User: What is the starting design, and how does it sit on the target? The target is a YdhG-like domain-containing protein from Flavobacterium sp.

Target: MGHSLYLFQKKKPFCYLAPNHKKGFLDVGFAKGFELKRNQEVLVDENRNTVKTLRYFSIEGIDNEVLIDVISEAKLLYS

Starting nanobody, numbered sequentially: QVQLQESGGGLVQAGGSLRLSCKASGITDEDNLMTWYRQAPGKERELVALINYEGGTLTVDSVKGRFTISRDNVQNTVYLEMNNLKPEDTAVYYCNALVLRNRASYWGQGTQVTVSS

Backbone model:
Amino acid sequence: MGHSLYLFQKKKPFCYLAPNHKKGFLDVGFAKGFELKRNQEVLVDENRNTVKTLRYFSIEGIDNEVLIDVISEAKLLYS
Amino acid sequence: QVQLQESGGGLVQAGGSLRLSCKASGITDEDNLMTWYRQAPGKERELVALINYEGGTLTVDSVKGRFTISRDNVQNTVYLEMNNLKPEDTAVYYCNALVLRNRASYWGQGTQVTVSS
Repeated sequence: MGHSLYLFQKKKPFCYLAPNHKKGFLDVGFAKGFELKRNQEVLVDENRNTVKTLRYFSIEGIDNEVLIDVISEAKLLYS
Repeated sequence: QVQLQESGGGLVQAGGSLRLSCKASGITDEDNLMTWYRQAPGKERELVALINYEGGTLTVDSVKGRFTISRDNVQNTVYLEMNNLKPEDTAVYYCNALVLRNRASYWGQGTQVTVSS
């Protein structure tokens, strides 16, 4: 039963972490994902119209530079 | 500048308890996510639990109800309380900090937990 963990900017949730234990991945989701200018080629929307996610199937598969860049840009959308 | 030091690991019998600590230094703001990972021999490093600065937590299903993550923001320390330990919990446990202000994540050196049957 996966609950999301949220990251906040000025008390607004801008990013969430949602593990899918059955399928074995971690989604890092962004509420304003369609507004991100960078890294859109690695973001998935899954038939959503504002949220996009980074999907990671292993720790070794996480590109920290990309993850940090996406999180940092998303945070700036919440000035 | 940012350093993480894990402690509290050791040898324990099945059914026993341990509390791991991750002392963080060099983190000066609220924009961080603290995570415990573990890696058993011959296996990939796996997520165990996360905690944000506000105290919100997420724990993976395999340890839910047995492990609890918590933090003390005055001491800059994150804890992993491990109860009802099983041999399959044997691993090196690593602390990770995602520090948004620094645009970086940091790893500790790990602490060994060994659960004997």

Reply: It has no reliable placement, so no contacts can be assigned. All structures and binding effects here are model predictions, and experiments might disagree.

User: What happens with the binder edits leucine 100 to isoleucine and alanine 104 to aspartate, in CDR3?

Reply: This variant underperforms the start in silico. It also lacks a clear pose, leaving the loss unexplained.

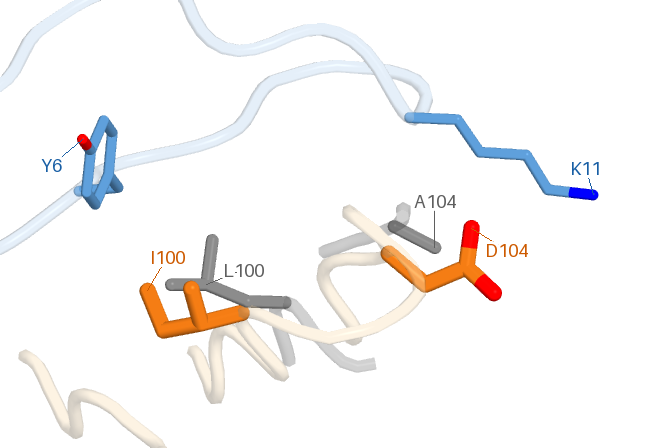
Leucine 100 to isoleucine and alanine 104 to aspartate near target Tyr6 and Lys11, with overlaid old side chains gray, new ones orange and target residues blue. In every panel, a dashed line is a polar contact in that particular model; the text follows the consensus of the predictions, so the two can differ.

User: And leucine 50 to arginine and leucine 58 to tyrosine in CDR2, with arginine 103 to isoleucine in CDR3?

Reply: Predicted affinity is lower, again without a dependable placement.

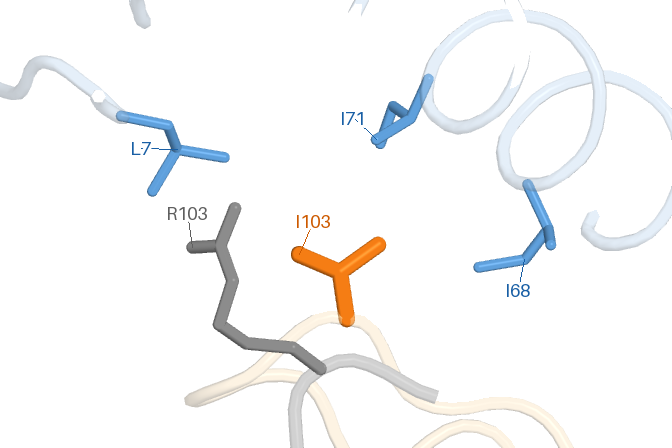
Arginine 103 to isoleucine, overlaid near target Leu7, Ile68 and Ile71.

User: What about threonine 59 to leucine in CDR2, with arginine 103 to lysine?

Reply: The prediction is essentially unchanged. Lysine preserves the positive charge, but the pose stays uncertain and the start remains the current lead.

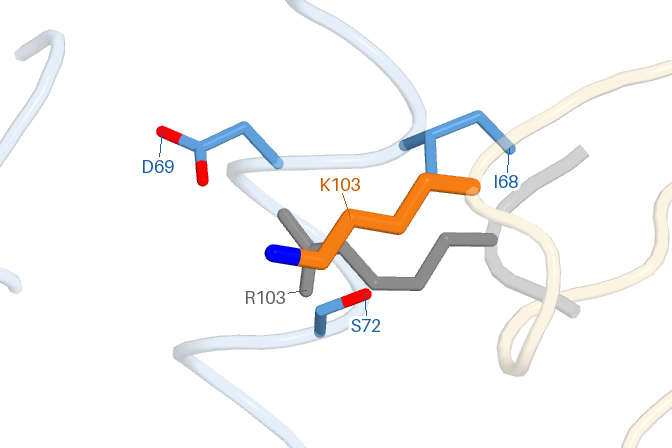
Arginine 103 to lysine, with target Ile68, Asp69 and Ser72.

User: Suppose glycine 56 to phenylalanine in CDR2 accompanies alanine 104 to tyrosine.

Reply: The modelled interaction gets weaker. Two added aromatic rings produce no settled interface.

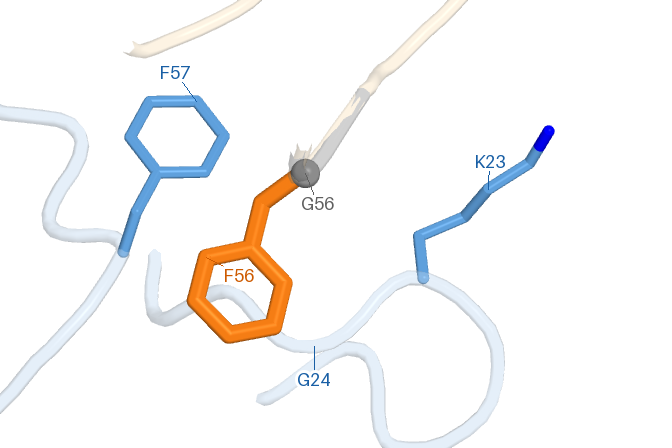
Glycine 56 to phenylalanine, overlaid near target Lys23, Gly24 and Phe57.

User: And leucine 58 to isoleucine with alanine 104 to phenylalanine?

Reply: That comes out behind in the prediction, with no trustworthy contacts to say why.

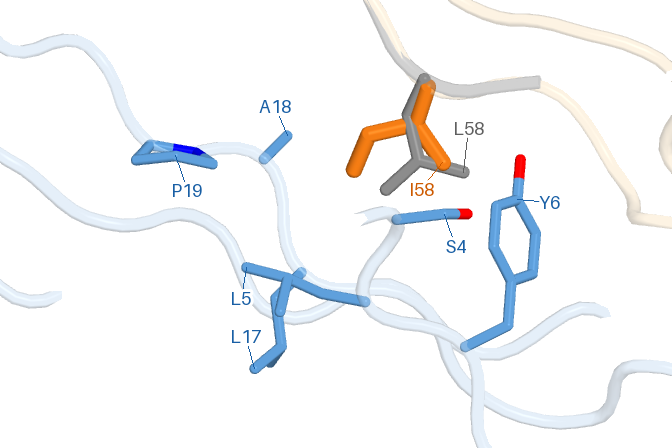
Leucine 58 to isoleucine, overlaid near target Ser4, Leu5, Leu17 and Pro19.

User: How about isoleucine 51 to aspartate in CDR2, with leucine 100 to valine?

Reply: It underperforms in silico and has no firm pose. Position 51 usually faces a nanobody's core, where a charge could be disruptive, though that is conjecture.

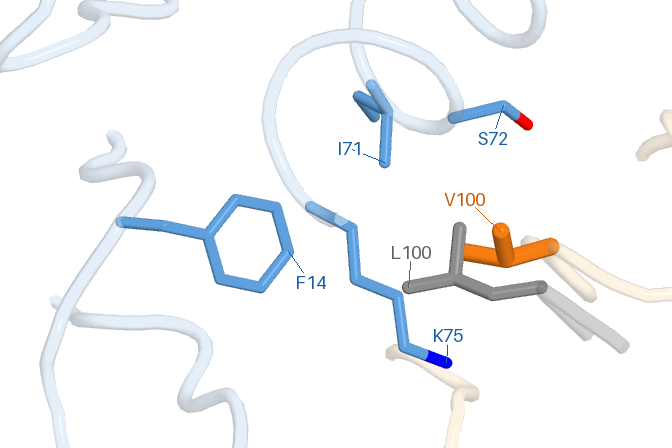
Leucine 100 to valine, with target Phe14, Ile71, Ser72 and Lys75.

User: What do glycine 56 to methionine and threonine 57 to glycine do in CDR2?

Reply: Predicted affinity is far higher, and this variant becomes the current lead. A defined pose appears, with binder Met56 against target Phe8 and binder Gly57 grazing target Leu5, both on a strand. Flexible, nonpolar methionine suits an aromatic ring, and glycine may let the loop settle, but their contributions cannot be separated.

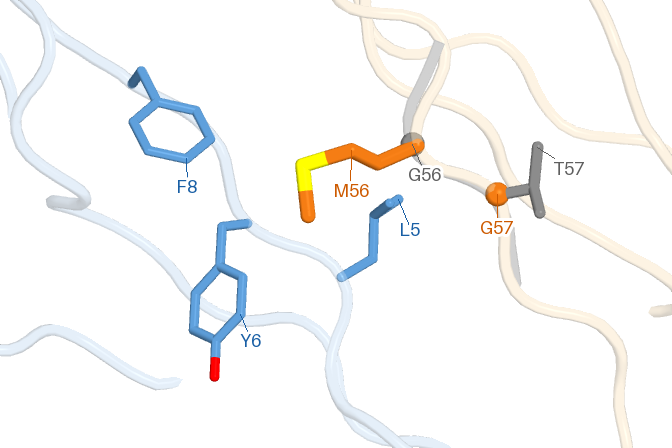
Glycine 56 to methionine and threonine 57 to glycine, with target Leu5, Tyr6 and Phe8.

User: On that background, what about leucine 33 to isoleucine in CDR1 and leucine 98 to isoleucine in CDR3? Leu33 rests on target Leu7 and Leu17, and Leu98 on the target's helical Ile68.

Reply: The pair comes out behind in the prediction. Binder Ile98 retains target Ile68, but binder Ile33 reaches only target Leu7. Branching nearer the backbone may cost it that reach. New contacts from binder Met56 to target Tyr6, and a hydrogen bond from binder Lys64 to target His3, do not compensate.

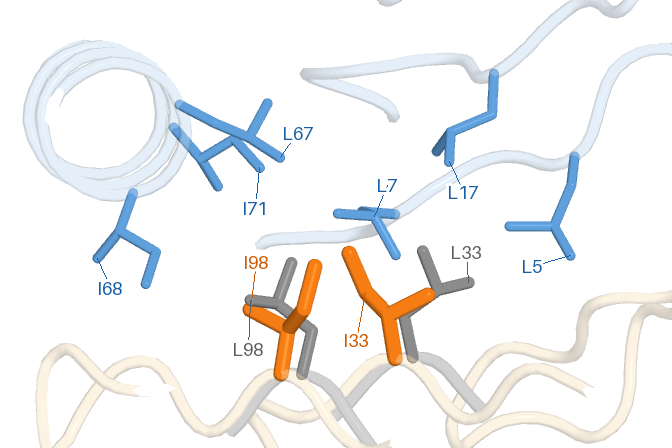
Leucine 33 to isoleucine and leucine 98 to isoleucine, with target Leu7, Leu17 and Ile68.

User: And asparagine 52 to threonine in CDR2, with leucine 98 to glutamate? Asn52 touches target Leu5 and hydrogen-bonds to the target's Tyr6 backbone, while Leu98 meets target Ile68.

Reply: The modelled interaction gets much weaker, and the pose becomes unreliable. Threonine may be too short for that hydrogen bond, and glutamate would put charge against a nonpolar side chain. Either could be responsible.

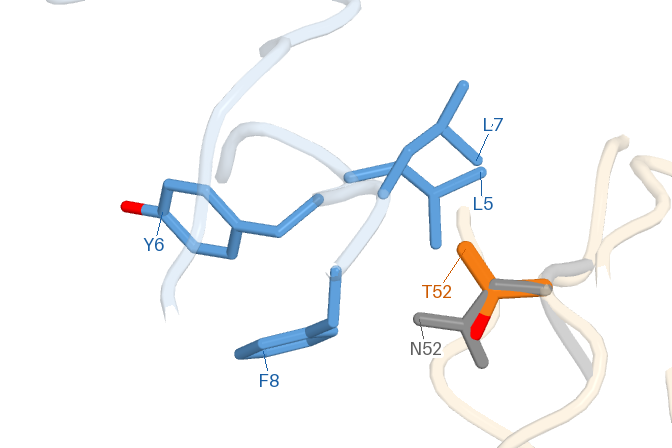
Asparagine 52 to threonine, laid onto the earlier pose beside target Leu5 through Phe8.

User: What of leucine 33 to aspartate with arginine 103 to lysine? Leu33 covers target Leu7 and Leu17. Arg103 lies against target Ile68, forms a salt bridge with target Asp69 and hydrogen-bonds to target Ser72.

Reply: Predicted affinity is far lower, with no clear placement left. Burying aspartate against leucines is probably costly, and lysine offers fewer hydrogen bonds than arginine. The earlier lysine variant lacked a defined interface, so it cannot clear that edit.

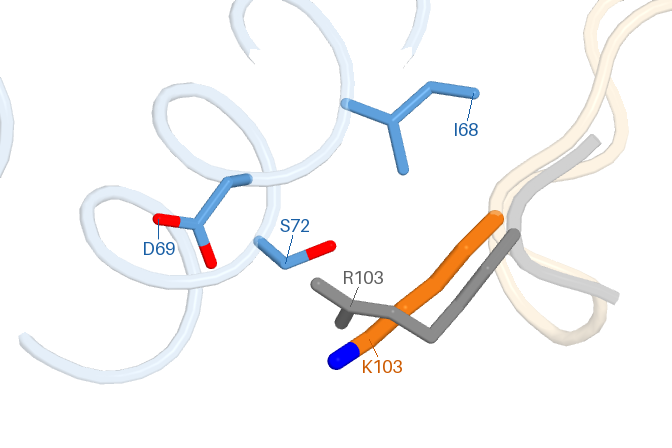
Arginine 103 to lysine, laid onto the earlier pose beside target Ile68, Asp69 and Ser72.

User: How do leucine 50 to tryptophan and glutamate 54 to tyrosine fare in CDR2? Leu50 contacts target Leu5, and Glu54 just brushes target Phe8.

Reply: They underperform badly in silico, and the binder loses its defined position. Large rings may crowd the target's strands, though neither edit is tested alone.

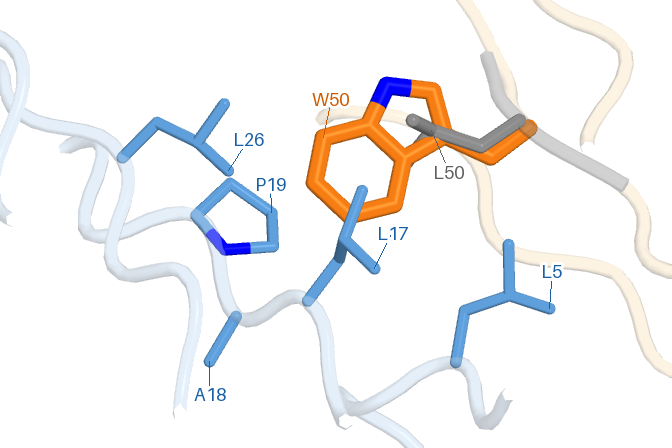
Leucine 50 to tryptophan, with target Leu5, Leu17, Pro19 and Leu26.

User: And glycine 57 to leucine with arginine 103 to serine? Gly57 skims target Leu5, and Arg103 engages target Ile68, Asp69 and Ser72.

Reply: This comes out far behind in the prediction, without a settled pose. Serine cannot form the salt bridge, and leucine may disturb a turn that glycine permits.

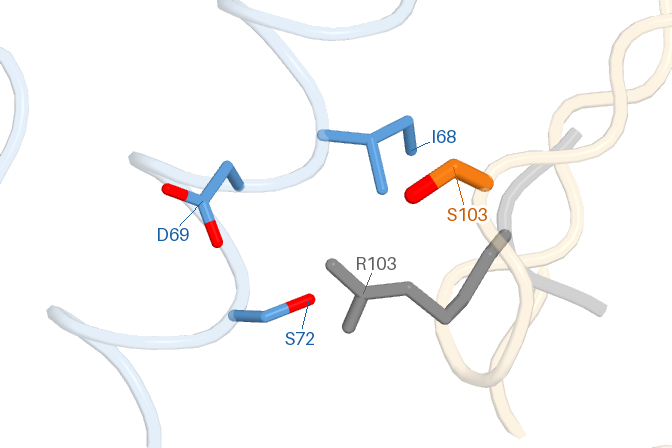
Arginine 103 to serine, with target Ile68, Asp69 and Ser72.

User: What about leucine 50 to methionine, leucine 58 to isoleucine and, in CDR3, asparagine 102 to arginine? Leu50 touches target Leu5, Leu58 spans target His3, Ser4, Leu5 and Pro19, and Asn102 has no lasting partner.

Reply: The modelled interaction gets stronger, making this the current lead. Binder Met50 now meets target Leu17, binder Ile58 keeps all those contacts except target His3, and binder Arg102 stays free. Slender methionine may fit the nonpolar strands better, but no edit earns sole credit. Isoleucine 58 also appeared in an earlier losing variant.

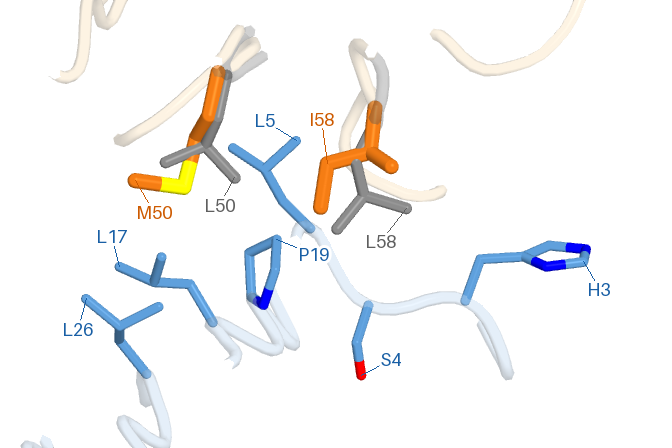
Leucine 58 to isoleucine and leucine 50 to methionine, with target His3, Ser4, Leu5, Leu17 and Pro19.

User: And leucine 98 to alanine with leucine 100 to asparagine? Leu98 now leans on target Leu67 and Ile68, and Leu100 on target Ile71.

Reply: Predicted affinity is much lower, and the placement turns uncertain. One side chain shrinks and the other becomes polar, probably stripping nonpolar cover from the target's helix.

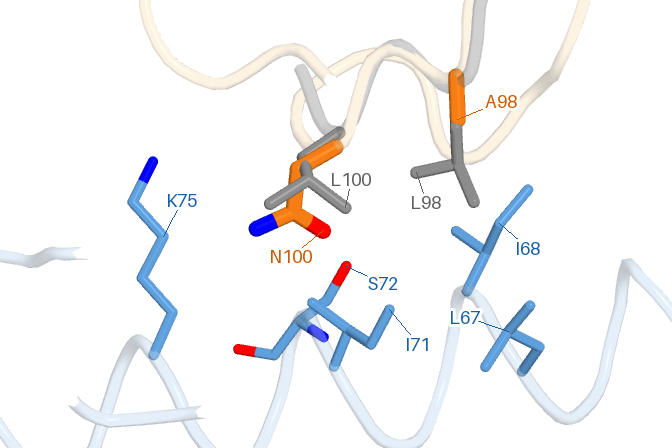
Leucine 100 to asparagine and leucine 98 to alanine, laid onto the earlier pose beside target Leu67, Ile68 and Ile71.

User: What follows from aspartate 31 to valine in CDR1 and arginine 101 to glutamine in CDR3? Asp31 forms a salt bridge with target Lys75, while Arg101 has no consistent contact.

Reply: This variant outperforms the current lead in silico and replaces it. Neither new residue holds onto the target. Binder Leu33 gains target Leu7, but binder Leu98 loses target Leu67, and binder Arg103 leaves target Ile68 and nears the like-charged target Arg38. These contacts do not readily explain the gain, though the lost salt bridge appears dispensable.

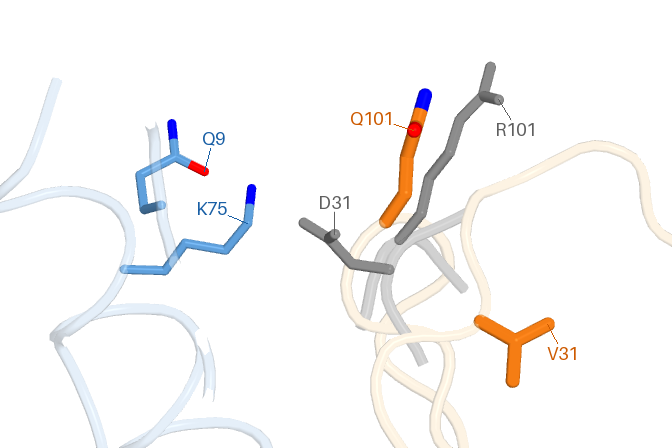
Aspartate 31 to valine and arginine 101 to glutamine, with target Gln9 and Lys75.

User: And glutamate 54 to glutamine with leucine 98 to phenylalanine? Glu54 sits against target Phe8, and Leu98 against target Ile68.

Reply: The modelled interaction gets far weaker. Binder Gln54 keeps target Phe8, and binder Phe98 reaches target Ile68 and Ile71. Binder Met50, Arg103 and Trp107 add contacts with target Leu5, Ile68 and Ile59, respectively, and the approach to target Arg38 disappears. The contacts look favorable and leave the loss unexplained.

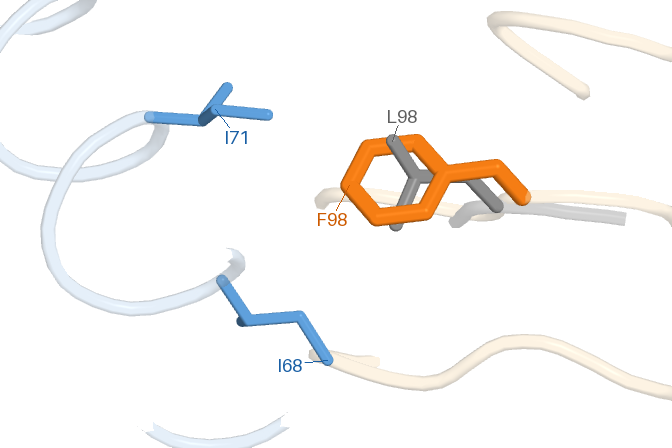
Leucine 98 to phenylalanine, with target Ile68 and Ile71.

User: Which design is best overall?

Reply: The one carrying Val31, Met50, Met56, Gly57, Ile58, Gln101 and Arg102. It comes out far ahead of the start in the prediction, with moderate confidence in its interface.

Final sequence: QVQLQESGGGLVQAGGSLRLSCKASGITDEVNLMTWYRQAPGKERELVAMINYEGMGITVDSVKGRFTISRDNVQNTVYLEMNNLKPEDTAVYYCNALVLQRRASYWGQGTQVTVSS

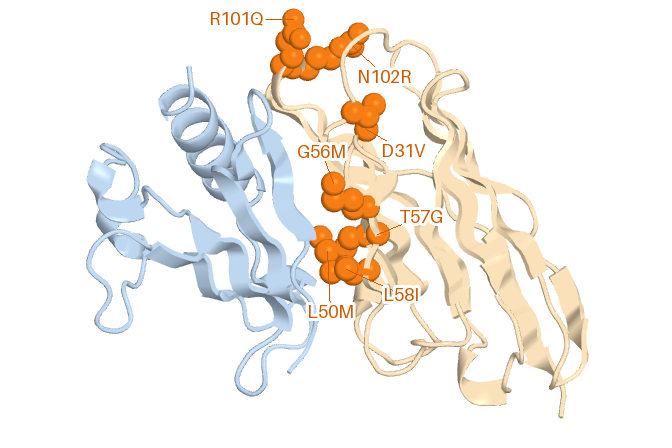
The whole final complex, with the target pale blue, the binder pale orange and changed side chains as orange spheres.

User: What does this target want from a binder?

Reply: The predictions favor moderately sized nonpolar side chains across its strands and helices. On the strands, binder Leu33 covers target Leu7 and Leu17, and binder Met50 covers target Leu17 and Pro19. Binder Ile58 spans target His3 through Leu5, plus Pro19. Binder Met56, beside Gly57, joins binder Glu54 against target Phe8, while binder Asn52 hydrogen-bonds to the target's Tyr6 backbone.

On the helical side, the predictions favor binder leucines at 98 and 100 against target Ile68 and Ile71, and binder Arg103 paired with target Asp69. The framework contributes too, with binder Tyr37 on target Ile59 and binder Leu47 on target Pro19 and Phe25. Like charges remain close between binder Glu44 and target Glu60, and between binder Arg103 and target Arg38.

Since edits always come in groups, the cautions are inferences. The predictions disfavor acidic residues at binder positions 33 and 98, bulky rings at 50 and 98, shrinking Leu98 while making position 100 polar, and giving up Asn52, Gly57 or Arg103.